The target is the minor tail protein from Kratiovirus; the sequence shown may be one domain of it. Its binding site poses two chemical problems at once. One long helix presents a greasy strip of alanine, valine and isoleucine, interrupted by Tyr79. At the far end, strand residues such as Val6 and Val23 lie near a more polar edge formed by Ser2, His3 and Lys26. A binder must bury the first surface without neglecting the second.

Target: MSHEFVMVGRLTLDAAREVVVGVLPKTGDVQTYINGAGGMLTTQKQLTPITPAKANEWAGLLQRAATAAEAISKAHEQYQAAIAAVVGIAQ

The starting design, the first baseline, is a 64-residue minibinder with three helices. Its helices 1 and 2 lie along the greasy strip, and helix 3 runs from Tyr79 towards the strands.

Starting design: PSDRELTAEEIYEKAKDPANVPYLVPYIIRRYRAEGLSDETARRLERAGSAWYEAFVALLAASQ

Predicted complex (target, then binder):
């Protein structure tokens, strides 16, 4: 199985939930998801309020993920264009 | 057993995974040389593939 998600970091939101932030290495997209603590999803439809400190930690994770992902995203686009140019020779 | 060349669709599908770059790029260059692939176009493909593969490896190393 190829690497489909590379975690950049995680943040405990409260006793029940954590956020995980990472990069999809095939495209350079940033992906975030929220787990229940211990893997259980909460039935609440919106998050319990978080402190400003937790909000800043979450923003920091997103920024680090975006920085790491940008090189991949740009290179992926250039590679796809190069492939299309080569394959187009035969068409 | 089959010894056929990949179709364009198969090439595009394999090109979605940066782990395939070390194998796919040399294959494409060898395969399309007979179709008129220039050295310049081949070099552009090699550079783009290397850039993508190196960025992928760097991300994996940083996540360890």
């Amino acid at each position: 199985m190829s690497h489909e998600f590379v975690m950049v970091g995680r943040l405990t939101l409260d006793a029940a939930r954590e956020v995980v932030v990472g990069v999809l290495p095939k495209t350079g997209d940033v992906q975030t998801y929220i787990n229940g603590a211990g893997g259980m999803l909460t039935t609440q439809k919106q998050l319990t309020p978080i402190t400003p400190a937790k909000a800043n930690e979450w923003a920091g994770l997103l920024q680090r993920a975006a920085t790491a992902a940008e090189a991949i995203s740009k290179a992926h686009e250039q590679y796809q264009a190069a492939i299309a140019a080569v394959v187009g020779i035969a068409q | 057993p089959s010894d056929r060349e990949l179709t364009a669709e198969e090439i595009y599908e394999k090109a979605k995974d940066p782990a395939n770059v070390p194998y796919l790029v040399p294959y494409i260059i060898r395969r399309y040389r007979a179709e008129g692939l220039s050295d310049e176009t081949a070099r552009r493909l090699e550079r783009a593939g290397s850039a993508w593969y190196e960025a992928f490896v760097a991300l994996l190393a940083a996540s360890q």

Nothing here is measured: the structures are models, and each verdict on binding is a prediction that rests on how a modelled interface scores.

### Candidate 1: Thr41 to Ala and Leu45 to Arg

This pair of swaps on helix 3 is computed to be highly unfavorable, and the baseline stays. In the baseline, binder Leu45 packs against target Tyr79, Ala82 and Ile83, while Thr41 only grazes Val86. The candidate has no reliably modelled arrangement, so its new contacts cannot be read. A plausible reason is that Arg45 brings a positive charge to a greasy surface.

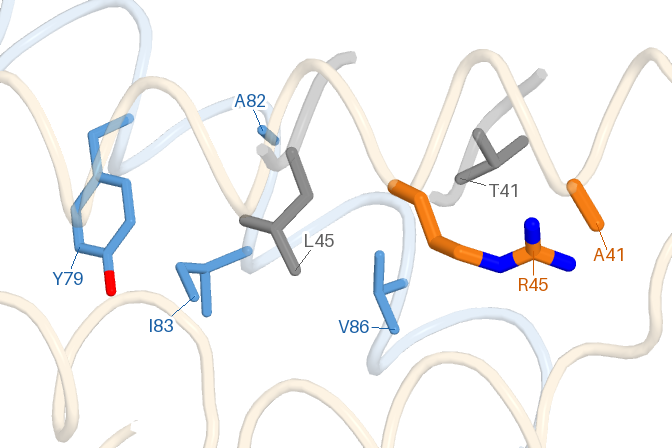
Leu45 to Arg and Thr41 to Ala, laid onto the earlier pose, with the old side chains gray, the new ones orange, and target Tyr79, Ala82, Ile83 and Val86 blue. Throughout, dashed lines are the polar contacts of just the one model drawn; only those that persist from model to model count as bonds in the text.

### Candidate 2: Thr41 to Gln and Leu45 to Val

The same two positions change again, and this candidate is predicted to bind more tightly, so it becomes the baseline. Val45 keeps only the Ala82 contact, giving up Tyr79 and Ile83, and Gln41 lightly touches Ala85 and Ile89. The contacts alone do not explain the gain. Val45 does at least remain greasy, as this surface seems to ask.

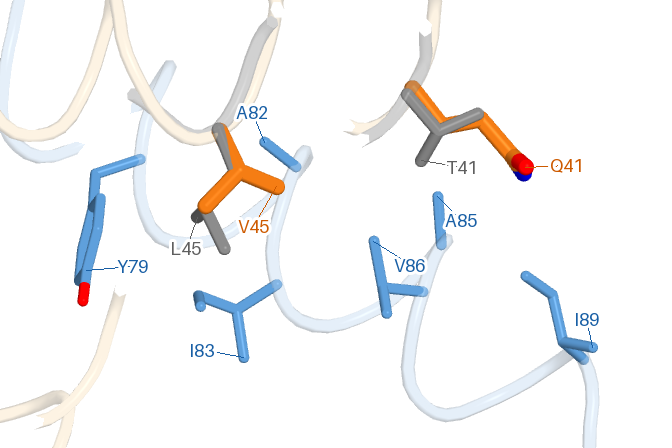
Leu45 to Val and Thr41 to Gln, near target Tyr79, Ala82, Ile83 and Ile89.

### Candidate 3: Phe56 to Leu and Leu59 to Met

These swaps, further along helix 3, are predicted to weaken binding, and the baseline is kept. Phe56 packs on target Pro25, and Leu56 does too, adding Ile72. Met59 holds Val6, Val23 and Ile72, trading Pro25 for Val8. Elsewhere, binder Pro18 loses Lys26. With so much contact retained, the cause is unclear; losing the aromatic ring at 56 may contribute.

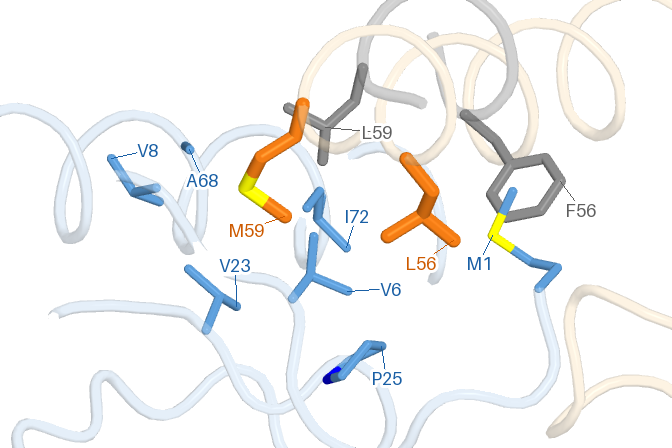
Leu59 to Met and Phe56 to Leu, beside target Val6, Val23, Pro25 and Ile72.

### Candidate 4: Tyr12 to Asn and Glu35 to Met

Together these swaps are predicted to be tolerated, with binding about level with the baseline, which is not replaced. On helix 1, Tyr12 packs on target Ile83, Ala84 and Val87, whereas the smaller, polar Asn12 merely brushes Ile83 and Val87. On helix 2, Glu35 grazes Ile89 and Ala90, while Met35 packs firmly on Ala90. The greasy contact gained at 35 may offset the one lost at 12.

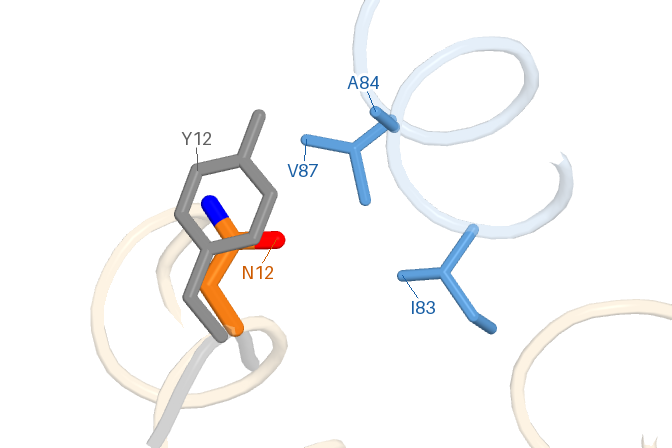
Tyr12 to Asn, facing target Ile83, Ala84 and Val87.

### Candidate 5: Lys16 to Trp and Ser63 to Val

This candidate is predicted to bind more weakly than the baseline, which stands. Lys16, at the end of helix 1, only skims target Lys26 and Gln80; Trp16 packs on His76. Near the end of helix 3, residue 63 shifts from Val6 to Met7. Meanwhile binder Asp17 and Trp52 both lose Lys26, and Ala55 loses Ala71. The new bulk perhaps costs more contact around it than it brings.

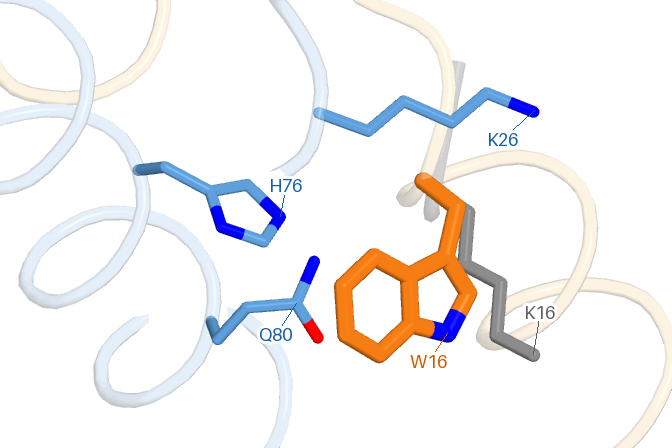
Lys16 to Trp, near target Lys26, His76 and Gln80.

### Candidate 6: Val21 to Ile and Ile28 to Tyr

Both swaps lie on helix 2, and the pair is computed to be strongly unfavorable; the baseline holds. Ile21 still packs on target Tyr79, as Val21 does. Tyr28 extends the contact with Val86 to Ile83 and Val87, yet helix 1 loses ground: Ile11 leaves Val87, and Tyr12 leaves Ile83 and Ala84. The larger Tyr28 probably crowds out these neighbors.

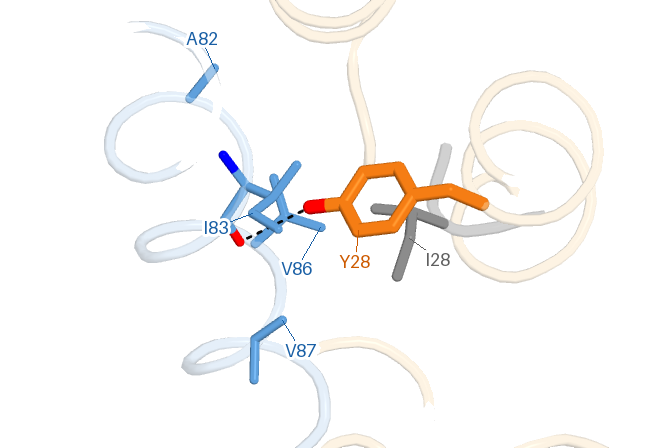
Ile28 to Tyr, beside target Ala82, Ile83, Val86 and Val87.

### Candidate 7: Ala8 to Pro and Trp52 to Phe

This combination is predicted to be advantageous and becomes the new baseline. On helix 1, Ala8 only grazes target Val87 and Gln91, while Pro8 packs on Val87. On helix 3, Phe52 keeps Ala75, His76 and Tyr79 but gives up Trp52's packing on Lys26 and its side-chain hydrogen bond to that residue's backbone. Asp17 also loses its salt bridge with Lys26. The contacts do not clearly account for the gain, though Phe52 remains aromatic.

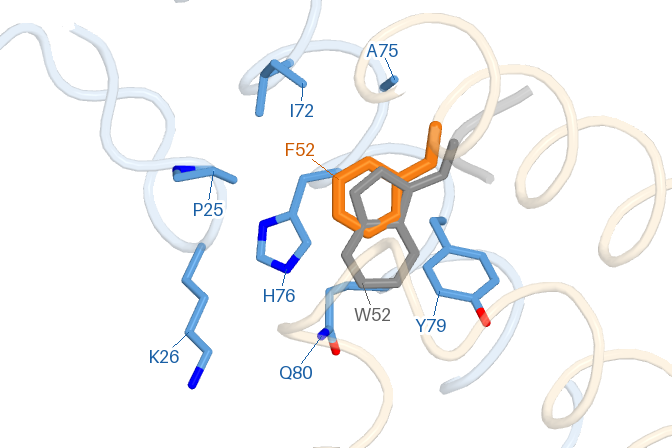
Trp52 to Phe, near target Lys26, Ala75, His76 and Tyr79.

### Candidate 8: Ala15 to Leu and Leu59 to Lys

The prediction here is much weaker binding, so the baseline is unchanged. Leu15, on helix 1, touches more than Ala15 does: beyond target Tyr79 it reaches His76, Gln80 and Ile83. On helix 3, however, Lys59 abandons Val6, Val23 and Ile72 and packs on Ala68 alone. A charged side chain is likely a poor substitute for leucine in this greasy pocket, though the pair does not isolate it.

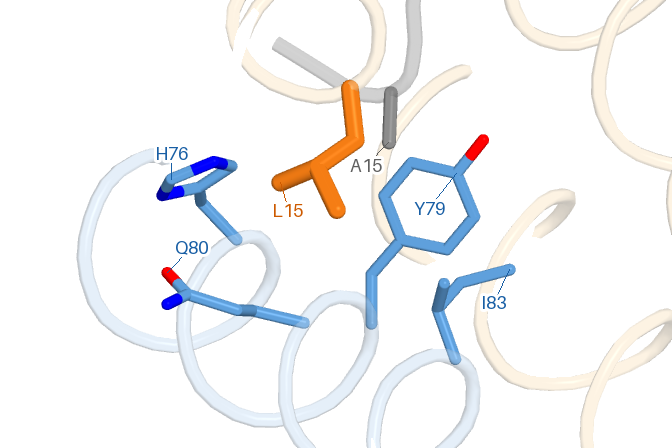
Ala15 to Leu, facing target His76, Tyr79, Gln80 and Ile83.

### Candidate 9: Asp17 to Asn and Ala19 to Asp

Swapping these two loop residues is computed to be unfavorable, and the baseline remains. Asp17 packs on target Lys26, but Asn17 finds no steady partner. Residue 19 moves from grazing Met1 to grazing His3, and Pro18 loses Pro25. Removing a negative charge opposite the positive Lys26 may be part of the cost.

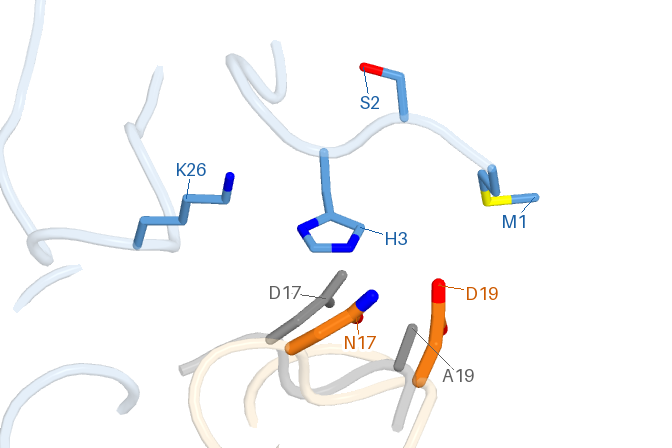
Asp17 to Asn and Ala19 to Asp, near target Met1, Ser2, His3 and Lys26.

### Candidate 10: Ile11 to Lys and Leu59 to Lys

Two lysines enter at once, and the candidate is predicted to bind far more weakly; the baseline stays. On helix 1, Ile11 packs on target Val87, which Lys11 barely meets. On helix 3, Lys59 only skims Val6 and Met7 in place of Leu59's packing on Val6, Val23 and Ile72. Both positions face greasy residues, where a charge is probably unwelcome.

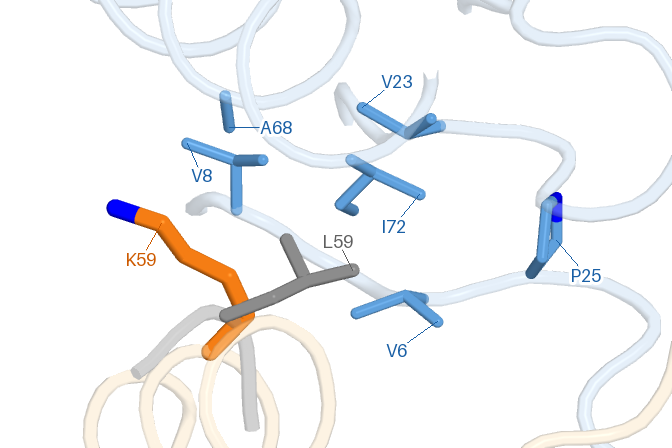
Leu59 to Lys, beside target Val6, Val23, Ala68 and Ile72.

### Candidate 11: Ile11 to Trp and Ala19 to Met

This pair is predicted to bind more weakly than the baseline, which is retained. Trp11 still packs on target Val87, and Met19 gains packing on His3. Around them, Tyr12 exchanges Ile83 for Gln80, and Pro18 lets go of Pro25. Larger side chains may disturb their neighbors here, but the contacts do not settle the matter.

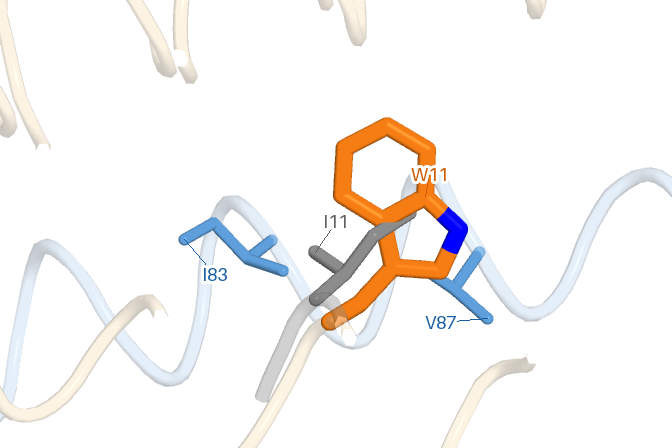
Ile11 to Trp, near target Ile83 and Val87.

### Candidate 12: Arg44 to Ile and Gly49 to Val

These helix 3 swaps are computed to be very unfavorable, leaving the baseline in place. In the baseline, Arg44 packs on target Ala82 and Gly49 lightly touches Tyr79. The candidate's modelled placement is too uncertain to show what replaces them. Added bulk at Gly49, close to Tyr79, is one possible cause, but neither swap is tested alone.

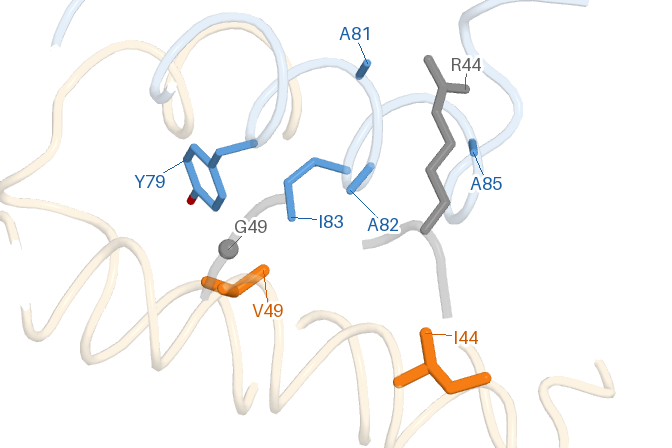
Gly49 to Val and Arg44 to Ile, beside target Tyr79, Ala82 and Ile83.

### Candidate 13: Asp17 to Tyr and Leu59 to Thr

The pair is predicted to be damaging, and the baseline survives. In the loop, Tyr17 makes no steady contact where Asp17 packs on target Lys26. On helix 3, Thr59 keeps Val6 and adds Ala68 but loses Val23 and Ile72. Phe56 turns from His3 to Val6. Threonine is smaller and more polar than leucine, which may suit this greasy pocket less well.

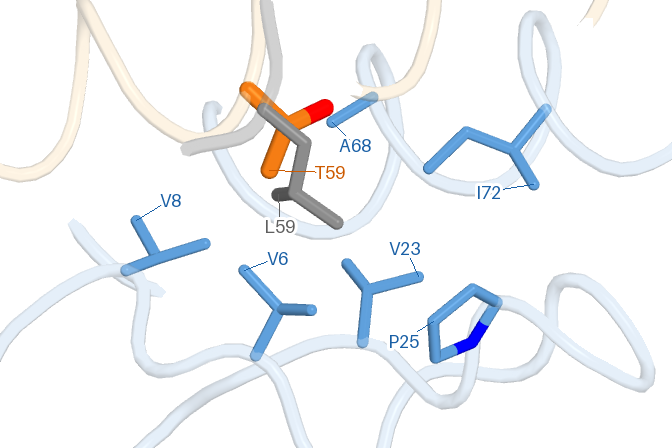
Leu59 to Thr, facing target Val6, Val23, Ala68 and Ile72.

### Candidate 14: Val21 to Pro and Phe56 to Tyr

This candidate is predicted to bind more tightly and takes over as the baseline. Pro21, on helix 2, keeps the packing on target Tyr79. On helix 3, Tyr56 stays on Pro25, exchanges packing on His3 for Ser2, and adds a side-chain hydrogen bond to the His3 backbone. Asp17 also gains Met1 and hydrogen bonds to Ser2. Tyrosine's hydroxyl plausibly suits this polar edge while its ring preserves the packing.

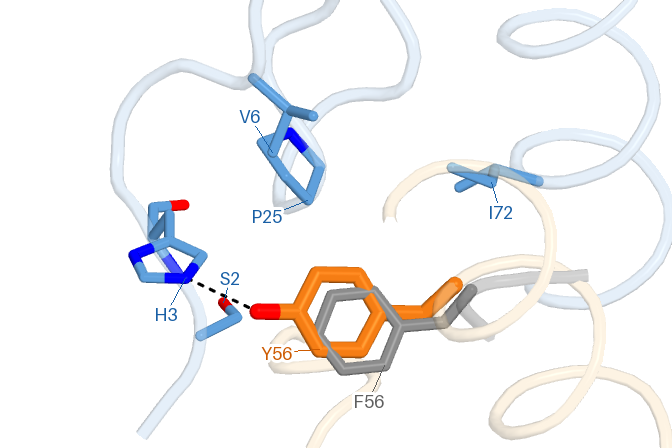
Phe56 to Tyr, near target Ser2, His3 and Pro25.

### Candidate 15: Glu35 to Arg and Leu60 to Glu

Here the prediction is weaker binding, and the baseline is not displaced. On helix 2, Arg35 only grazes target Ile89 and Ala90, whereas Glu35 packs on Ala90. On helix 3, Glu60 still packs on Val6, as Leu60 does. The nearby loop loosens: Asp17 and Ala19 lose Met1, and Pro18 loses Ser2. A charge beside Val6 may be less suitable than leucine.

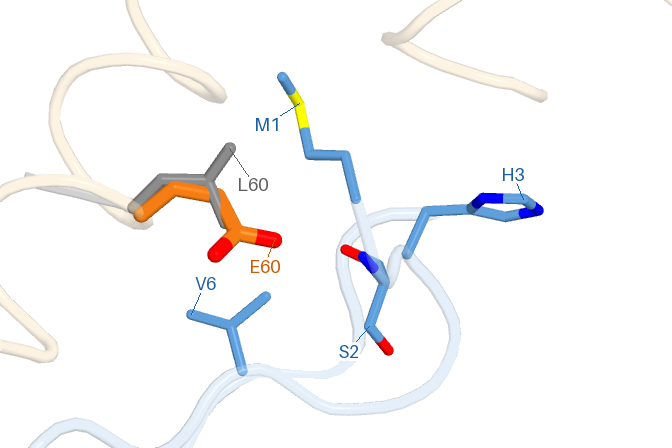
Leu60 to Glu, beside target Met1, Ser2, His3 and Val6.

### Candidate 16: Pro8 to Arg and Ile28 to Val

These swaps are computed to be unfavorable, so the baseline stands. Arg8, on helix 1, keeps target Val87 and adds Gln91. Val28, on helix 2, keeps Val86 but loses Ile83, perhaps because it is smaller than isoleucine. Ala15 picks up Ile83, while Arg44 drops Ala82, so the contacts explain the result only in part.

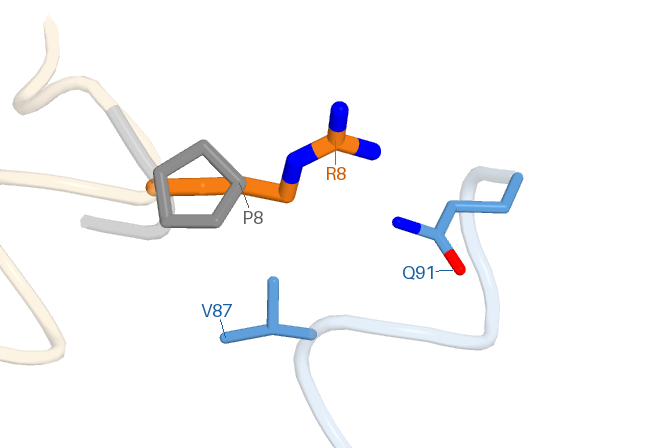
Pro8 to Arg, near target Val87 and Gln91.

### The final design

The best design overall is the baseline set by candidate 14. It carries Pro8, Pro21, Gln41, Val45, Phe52 and Tyr56, and is predicted to bind much more tightly than the starting design.

Final design: PSDRELTPEEIYEKAKDPANPPYLVPYIIRRYRAEGLSDEQARRVERAGSAFYEAYVALLAASQ

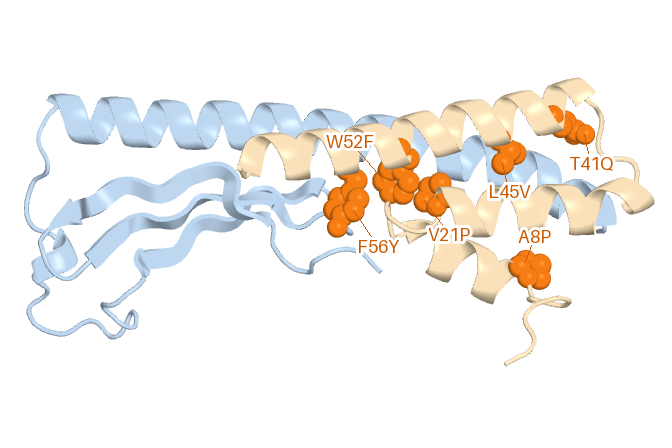
The whole final complex, with the target pale blue, the binder pale orange, and the side chains that differ from the start as orange spheres.

### What this target wants from a binder

The swaps came in pairs, so each lesson about a single position is tentative.

Along the target's helix, the predictions favor compact, greasy side chains. Position 45 does better with valine than leucine, and a pair containing arginine there fares very badly. Isoleucine is the best choice seen at 28, since pairs bringing in tyrosine or valine both lose. Ile11 is likewise best left alone, as lysine and tryptophan both appear in losing pairs. Phe52 supplies an aromatic face for Ala75, His76 and Tyr79, and proline is favored at 8 and 21.

Near the strands, Leu59 fills the pocket of Val6, Val23 and Ile72. Methionine, threonine and lysine all appear there in losing pairs, with the two lysine pairs faring worst. Leu60 also looks worth keeping beside Val6.

At the polar edge, the predictions favor Tyr56, which combines a ring with a hydrogen bond, and Asp17, which meets Ser2 and Lys26; pairs with asparagine or tyrosine at 17 lose.

What to avoid is charge against the greasy surfaces, and added bulk that costs neighboring contacts. More contact at one residue is no guarantee of a better prediction.